# Fitting a nanobody to the helical face of a DUF3240 protein

A helical surface that mixes glycines and hydrophobic side chains with acids and bases poses a chemical problem: a binder must match its shape while compensating polar groups for the water they lose. Here that surface belonged to a DUF3240 domain-containing protein from Hyphomicrobiales.

Target sequence: MQIVEVFLPLDTGSGIPIEPEIIEGIVGGLADRFGGATAFTRAPADGLWKQGATMQKDRILIIEVMVSELDQGWWKKYRTKLEREFEQDEVLIRVTSCRTI

Starting nanobody: EVQLVESGGGLVKPGGSLRLSCAASGFIEEMDVMAWFRQAPGKEREFVSAIDDDGFPLYADSVKGRFTISRDNAKNSLYLQMNSLRAEDTAVYYCARQPFPSSDSAEKFYEYWGQGTLVTVSS

In silico complex, binder last:
């Protein structure tokens, strides 16, 4: 089994907030294809280690799916489609091996 | 501009079969989802079946095992083979397309729609 995590900022590359319905659609599409998807928001951290300045301006959505086999070709196309759709130079997709009990 | 044209509707007796076709024209992006929806008289439009560009299908429970969706990407065509038709399947059937893969069954994510083809299942 593998965990695939899609990191998507909640604003487009031009700074426009992504509509909640679009987020709903992304999660739903992945859930339909892979039998389930979980999404959660990571809030920016204001760090005391950074002289009082805020380091992060974007909230990050993480969409997690579990797959039995990783189709790298499909995920690479999907990443490119997300980058184009959300005007991002790079969308991070992280893959982690796992086992279920 | 994407245009979708359905064909293959008609009158058929219960237990019969029909094959619907949808021809897509215009620029077709990769990783789209194509689907069939239907609307019976006096009812809201409902999801029937969807298929992505890899051929991965999804079916509404009411048609699973009786209907088969398929697509031919080289011809930009979508098909619905409808078997064991029932009176409850009587509806206008619509071809639809979402250019970005969102929820397959949610009507609101489909940007392009055909004009529909009527299927009547009656004695």
């Amino acid at each position: 089994m593998q965990i695939v995590e899609v990191f998507l900022p909640l604003d487009t590359g031009s700074g426009i907030p992504i509509e909640p319905e679009i987020i709903e659609g992304i999660v739903g599409g992945l859930a339909d294809r892979f039998g389930g998807a979980t999404a959660f928001t990571r809030a920016p951290a204001d760090g005391l280690w950074k002289q009082g300045a805020t380091m992060q301006k974007d909230r990050i959505l993480i969409i997690e799916v579990m797959v039995s086999e990783l189709d790298q070709g499909w995920w690479k196309k999907y990443r490119t489609k997300l980058e184009r759709e959300f005007e991002q130079d790079e969308v991070l997709i992280r893959v982690t091996s796992c086992r279920t009990i | 501009e994407v245009q979708l044209v359905e064909s293959g509707g008609g009158l058929v007796k219960p237990g019969g079969s029909l094959r619907l076709s949808c021809a897509a024209s215009g620029f077709i992006e990769e990783m789209d989802v194509m689907a069939w929806f239907r609307q019976a008289p006096g009812k809201e439009r409902e999801f029937v079946s969807a298929i992505d560009d890899d051929g991965f299908p999804l079916y509404a429970d009411s048609v699973k095992g009786r209907f088969t969706i398929s697509r031919d990407n080289a011809k930009n065509s979508l098909y619905l083979q409808m078997n064991s038709l029932r009176a409850e399947d009587t509806a206008v059937y619509y071809c639809a397309r979402q250019p970005f893969p969102s929820s397959d069954s949610a009507e609101k994510f489909y940007e392009y729609w055909g004009q529909g083809t009527l299927v009547t299942v009656s004695s």

All complexes were modelled, and all binding outcomes were predicted rather than measured. Each round compared a variant with the baseline, the best design so far, and swaps were carried forward only when they improved on it. Numbering runs sequentially along each chain; CDR1, CDR2 and CDR3 are the nanobody's binding loops.

## Round 1: M31W

The predicted verdict on M31W was weaker binding. In CDR1, Met31 had rested against target Trp74, Lys77, Tyr78 and Lys81. The variant could not be placed reliably, perhaps because a rigid indole fitted less readily than flexible methionine.

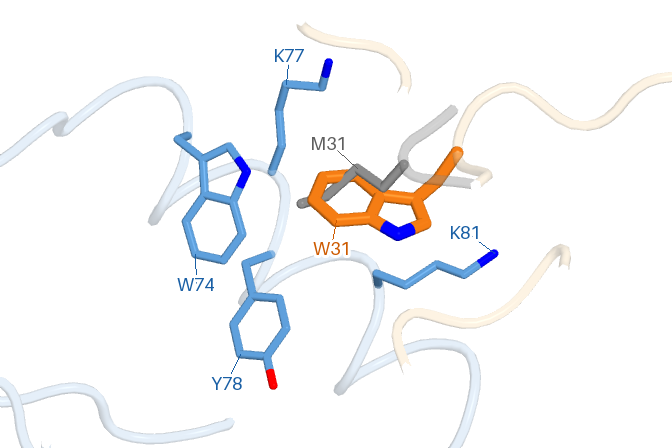
M31W beside target Trp74, Lys77, Tyr78 and Lys81, with the old side chain gray, the new one orange and target residues blue. The close-ups each come from a single predicted structure, whose polar contacts are dashed; the description keeps to bonds found in a majority of the models.

## Round 2: E29L+D54I+K108R

For E29L+D54I+K108R, the prediction was a large loss of affinity. Binder Glu29, Asp54 and Lys108 had formed salt bridges with target Lys81, Arg33 and Glu24, respectively. Removing the acids plausibly hurt, but no dependable structure emerged to show it.

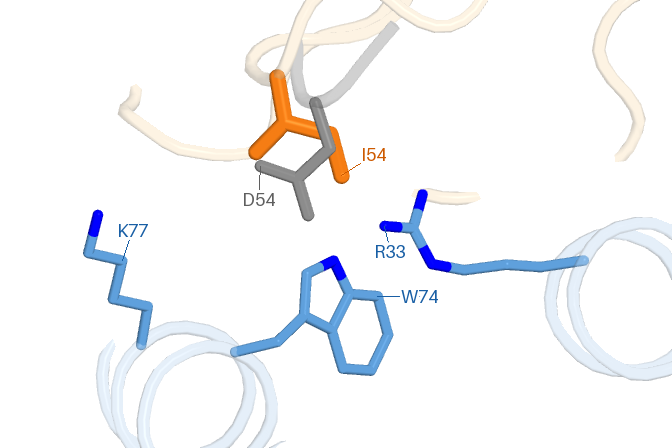
D54I with target Arg33, Trp74 and Lys77.

## Round 3: S103N+S105K

When S103N+S105K entered the baseline, predicted binding declined. In CDR3, Ser103 had shared a backbone hydrogen bond with target Gly25 and lain against Gly28, while binder Ser105 only grazed target Asp32. The variant's placement was uncertain, leaving the decline unexplained.

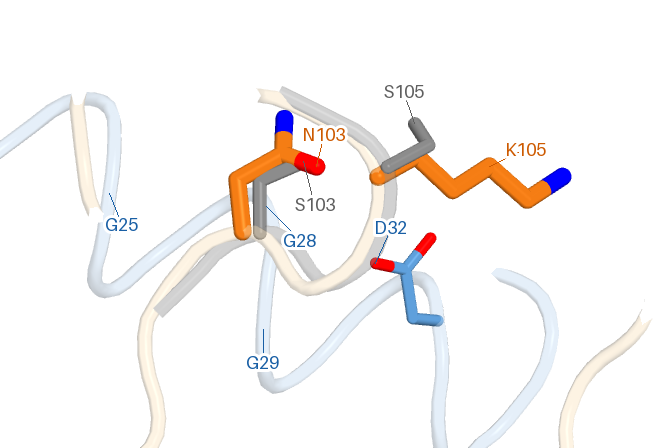
S103N+S105K with target Gly25, Gly28, Gly29 and Asp32.

## Round 4: M31N+F56D

M31N+F56D was tried, and modelled binding dropped. Binder Met31 had occupied the patch around target Tyr78, and Phe56 in CDR2 had leaned on target Arg33. Smaller polar replacements probably sacrificed packing, although their contacts could not be established.

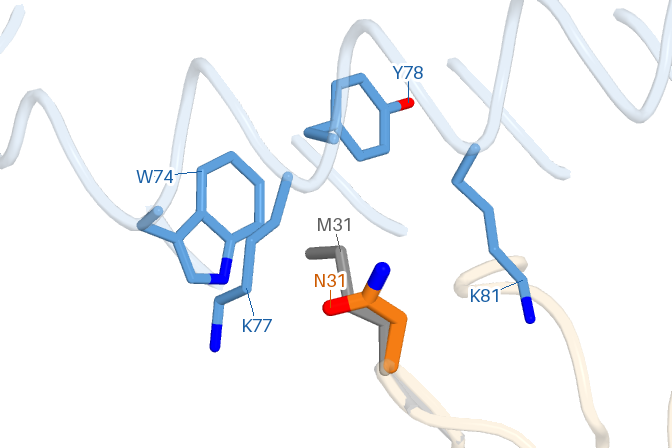
M31N laid onto the earlier pose, beside target Trp74, Lys77, Tyr78 and Lys81.

## Round 5: F56Y

The computed verdict on F56Y was roughly steady binding, so Phe56 stayed. Binder Tyr56 still lay against target Arg33 and added a hydrogen bond to its backbone. That bond may merely have repaid the cost of taking the hydroxyl out of water.

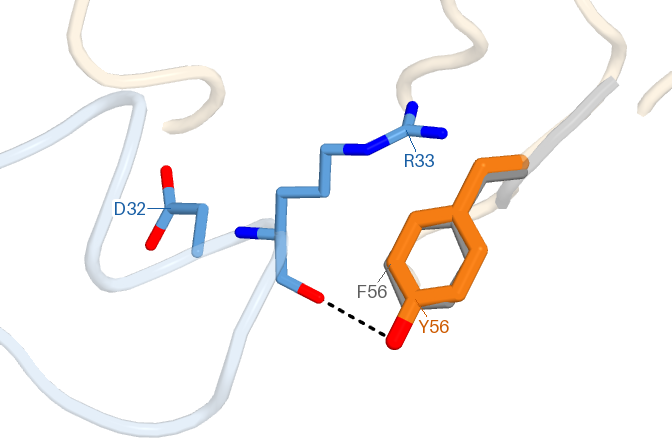
F56Y with target Asp32 and Arg33.

## Round 6: S102Y+F109Y

For S102Y+F109Y, the prediction was a large gain of affinity, and this variant became the baseline. Binder Ser102 had touched only target Gly25; Tyr102 also covered Ile22 and Ile26 and hydrogen-bonded to Glu85. Binder Tyr109 kept its predecessor's packing against target Glu21 and Gly25 and added hydrogen bonds to their backbones. Binder Phe100 also gained contact with target Tyr78.

Glycine leaves room on a helix for a ring to approach, which may explain the fit, although neither swap was tested alone.

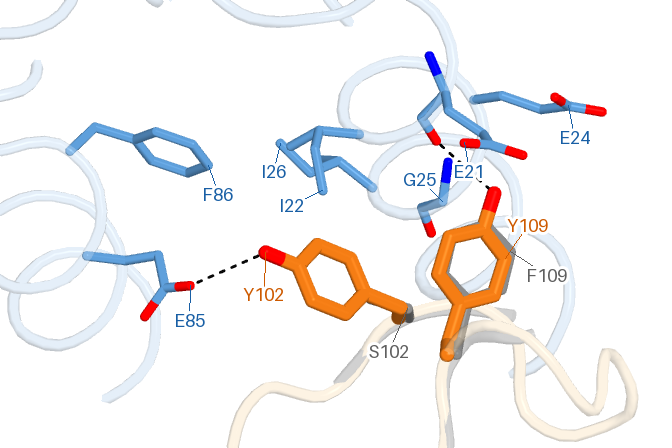
S102Y+F109Y with target Glu21, Ile22, Gly25, Ile26 and Glu85.

## Round 7: M31W+F56M+F100L

With M31W+F56M+F100L introduced, predicted binding declined sharply. Binder Phe100 had nestled among target Tyr78, Lys81, Leu82 and Glu85, and the other swaps altered packing partners of target Trp74 and Arg33. No trustworthy arrangement emerged, so the blame could not be divided.

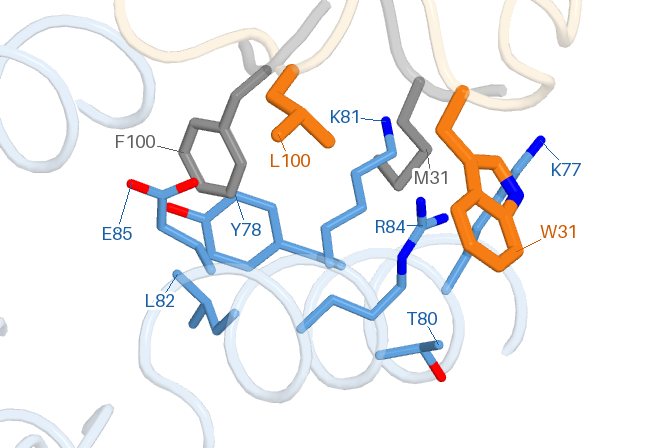
M31W+F100L with target Lys77, Tyr78, Lys81, Leu82 and Glu85.

## Round 8: P99D

P99D was tried, and modelled binding held about steady, leaving Pro99 in place. Both binder residues hydrogen-bonded to target Lys81 through their backbone, which probably made the side chain less important.

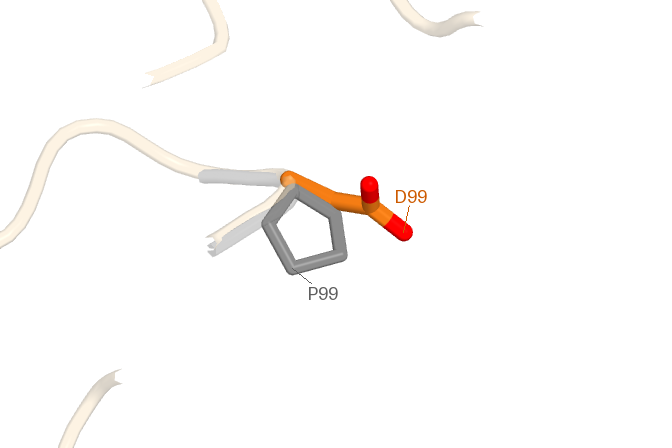
P99D, with no target residue near enough to draw.

## Round 9: P101Y

The predicted verdict on P101Y was much weaker binding. Binder Pro101 had sat against target Tyr78. Tyrosine kept that contact and reached target Trp74, while binder Asp54 gained a salt bridge to target Lys77. These added contacts did not explain the loss; proline's constrained backbone may have helped shape CDR3.

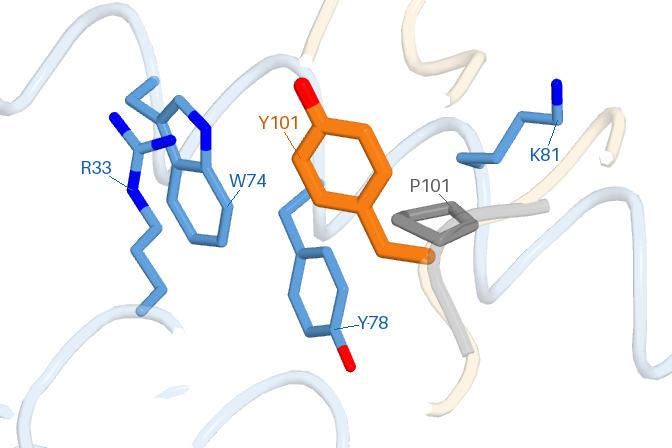
P101Y with target Arg33, Trp74, Tyr78 and Lys81.

## Round 10: F100D+S103D+Y109N

For F100D+S103D+Y109N, the computed result was a large loss of affinity. The swaps removed binder rings from beside target Leu82 and Glu21 and put an acid at binder position 103, near target Asp32. Lost packing and charge repulsion were plausible causes, but the new geometry was unreliable.

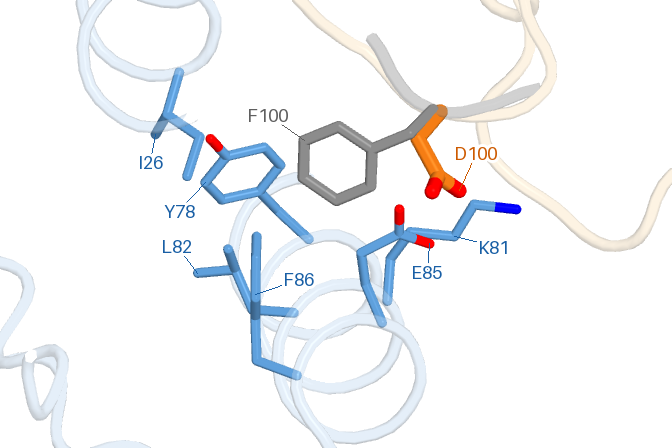
F100D laid onto the earlier pose, beside target Tyr78, Lys81, Leu82 and Glu85.

## Round 11: D54S+F100V+K108A

When D54S+F100V+K108A entered the baseline, predicted binding fell steeply. Binder Asp54 had paired with target Arg33, and binder Lys108 with target Glu21 and Glu24. Removing those charges while shrinking binder Phe100 probably cost both attraction and packing, though the variant had no convincing placement.

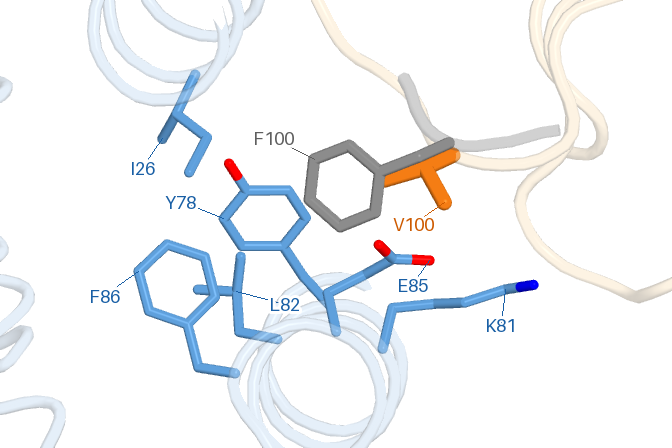
F100V with target Ile26, Tyr78, Leu82 and Phe86.

## Round 12: D54E+F56Q+K108Y

D54E+F56Q+K108Y was tried, and modelled binding dropped. Binder Glu54 preserved the salt bridge to target Arg33 and remained near the like-charged Asp71. Binder Gln56 made no lasting contact, and Tyr108 touched target Glu21 without lysine's salt bridges. Those losses seemed likelier causes than the longer acid.

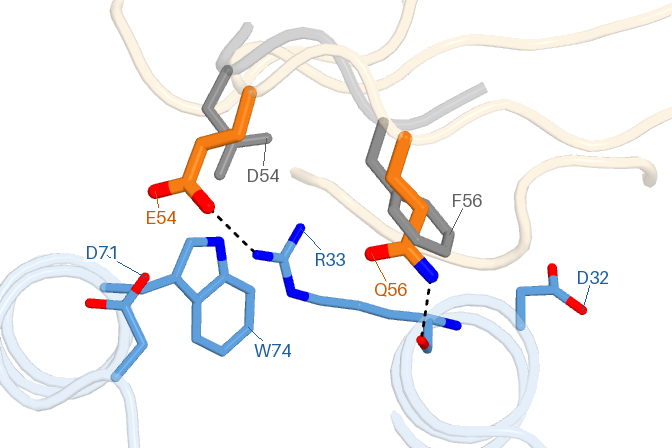
D54E+F56Q with target Asp32, Arg33, Asp71 and Trp74.

## Round 13: D104S

The computed verdict on D104S was improved binding, and the swap joined the baseline. Binder Asp104 had pressed against target Asp32, bringing negative charges together. Serine gave up that packing but kept the backbone hydrogen bond, suggesting that relief of repulsion drove the gain.

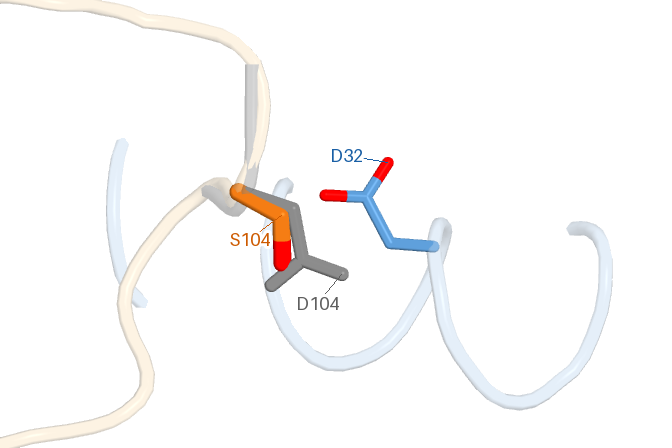
D104S with target Asp32.

## Round 14: P101S

For P101S, the prediction was a large loss of affinity. Binder Ser101 lost proline's contact with target Tyr78 and only brushed Gly25 and Gly29. Since large and small replacements had both fared badly, proline's particular shape and stiffness probably mattered.

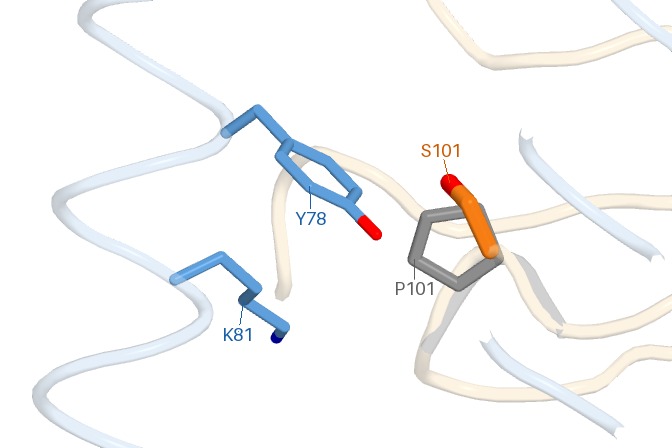
P101S with target Tyr78 and Lys81.

## Round 15: Y102F+S103K+S104Y

With Y102F+S103K+S104Y introduced, predicted binding improved, giving a new baseline. Binder Phe102 still covered target Ile22, Gly25 and Ile26 but gave up the hydrogen bond to Glu85. Binder Lys103 kept serine's contacts and added a salt bridge to target Asp32. Binder Tyr104 retained its backbone bond and settled against target Gly29 and Asp32. Elsewhere, binder Asp54 gained contact with target Trp74, and binder Asp53 lost a salt bridge to target Lys77.

Complementary charge and broader packing may have outweighed the losses, but no swap could be credited individually.

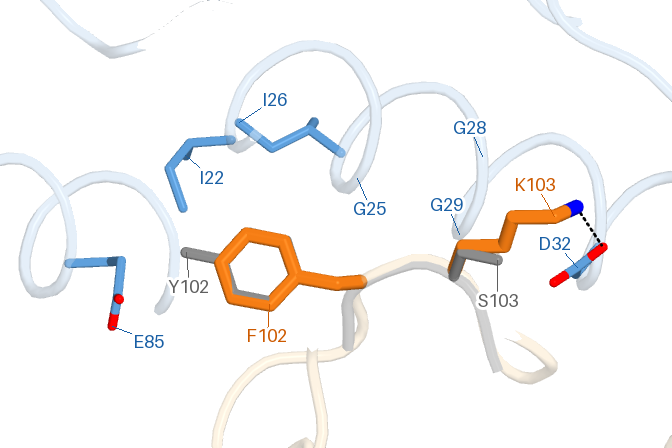
Y102F+S103K with target Ile22, Gly25, Ile26, Asp32 and Glu85.

## Round 16: P101A+F102Y+K103S

P101A+F102Y+K103S was tried, and modelled binding dropped. Binder Ala101 lost contact with target Tyr78 and merely skimmed Gly29. Binder Tyr102 packed as phenylalanine had, without regaining its bond to target Glu85, and binder Ser103 offered target Asp32 a hydrogen bond in place of a salt bridge. Losing the proline, the charge or both could have been responsible.

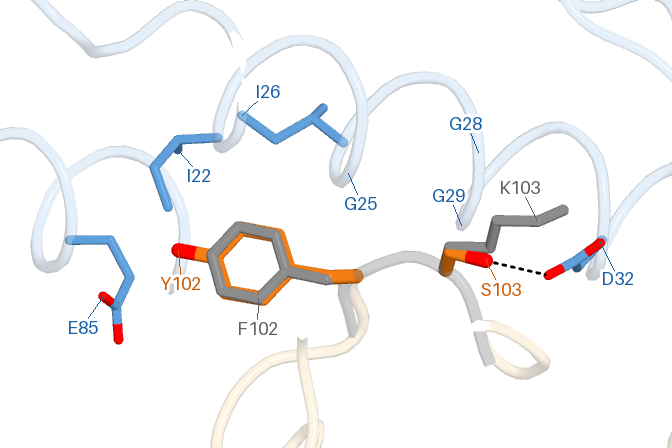
F102Y+K103S with target Ile22, Gly25, Ile26, Asp32 and Glu85.

## Round 17: D54E+S105R+K108Y

The predicted verdict on D54E+S105R+K108Y was much weaker binding. Binder Glu54 still paired with target Arg33 and hydrogen-bonded to Trp74, and the backbone of binder Arg105 bonded to target Glu21. Binder Tyr108, however, offered no stable replacement for lysine's salt bridges.

The nanobody also shifted. Its Glu29 and Glu30 gained salt bridges to target Arg84 and Lys77, while its Asp52, Leu58 and Phe100 lost contacts with target Arg33, Asp32 and Tyr78, respectively. The new interactions apparently failed to compensate.

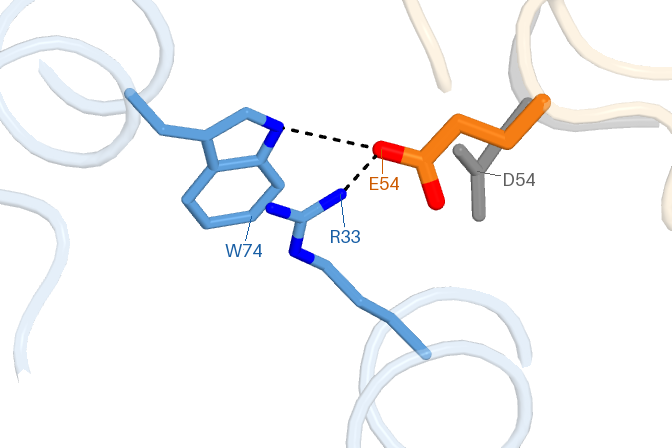
D54E with target Arg33 and Trp74, the old binder laid onto the new pose.

## Round 18: F100L

For F100L, the computed result was a large loss of affinity. Binder Phe100 had contacted target Tyr78, Lys81, Leu82, Glu85 and Phe86; leucine reached only Lys81 and Glu85. Although binder Glu30 gained a salt bridge to target Lys77, the ring's reach into the hydrophobic patch appeared to matter more.

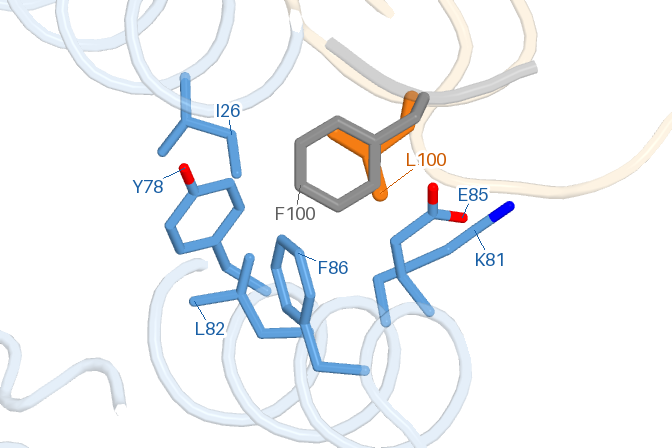
F100L with target Tyr78, Lys81, Leu82, Glu85 and Phe86.

## Round 19: M31W

When M31W was introduced into this baseline, predicted binding declined. Binder Trp31 kept methionine's contacts with target Lys77 and Lys81 but lost Trp74 and Tyr78, and binder Glu30 lost its backbone bond to target Lys81. The bulkier residue seemed to fit less well, consistent with round 1.

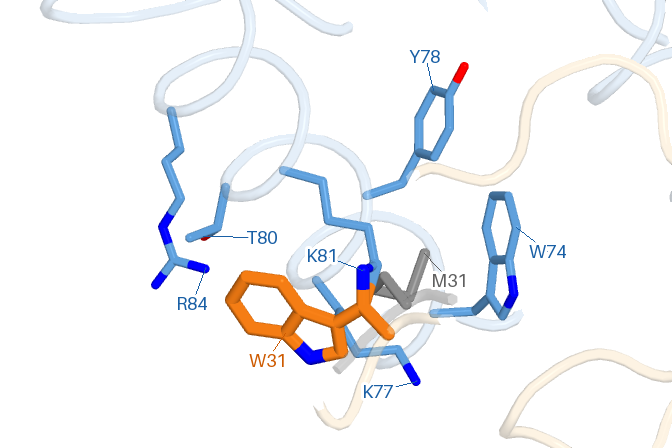
M31W with target Trp74, Lys77, Tyr78 and Lys81.

## What this target wants from a binder

The best design came from round 15 and carried S102F+S103K+D104Y+F109Y relative to the start. Its interface was modelled with confidence, and its predicted binding was far better than the starting nanobody's.

Final sequence: EVQLVESGGGLVKPGGSLRLSCAASGFIEEMDVMAWFRQAPGKEREFVSAIDDDGFPLYADSVKGRFTISRDNAKNSLYLQMNSLRAEDTAVYYCARQPFPFKYSAEKYYEYWGQGTLVTVSS

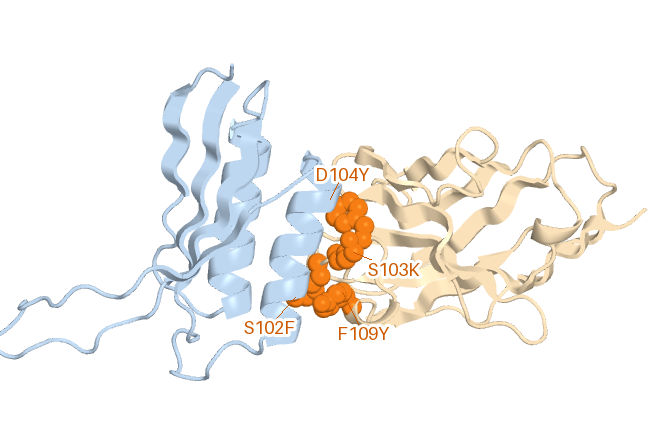
The final complex, with the target pale blue, the binder pale orange and side chains that differ from the start as orange spheres.

The predictions favor an aromatic-rich CDR3. Binder Phe100 reaches target Tyr78, Leu82 and Phe86, with binder Pro101 probably setting the loop's shape. Rings at binder positions 102, 104 and 109 cover the target helix around Gly25 and Gly29. Outside CDR3, the preference is for methionine at binder position 31 and phenylalanine or tyrosine at 56.

Around this packing, the predictions favor complementary charges: binder Lys103 facing target Asp32, binder Lys108 facing target Glu21 and Glu24, binder Asp52 and Asp54 facing target Arg33, and binder Glu29 facing target Lys81. These pairings rest on modelled contacts and combined swaps, so their individual worth is less certain.

The predictions argue against an acid at binder position 104, tryptophan at 31, a smaller residue at 100 and replacement of Pro101, even when the replacement touches more of the target.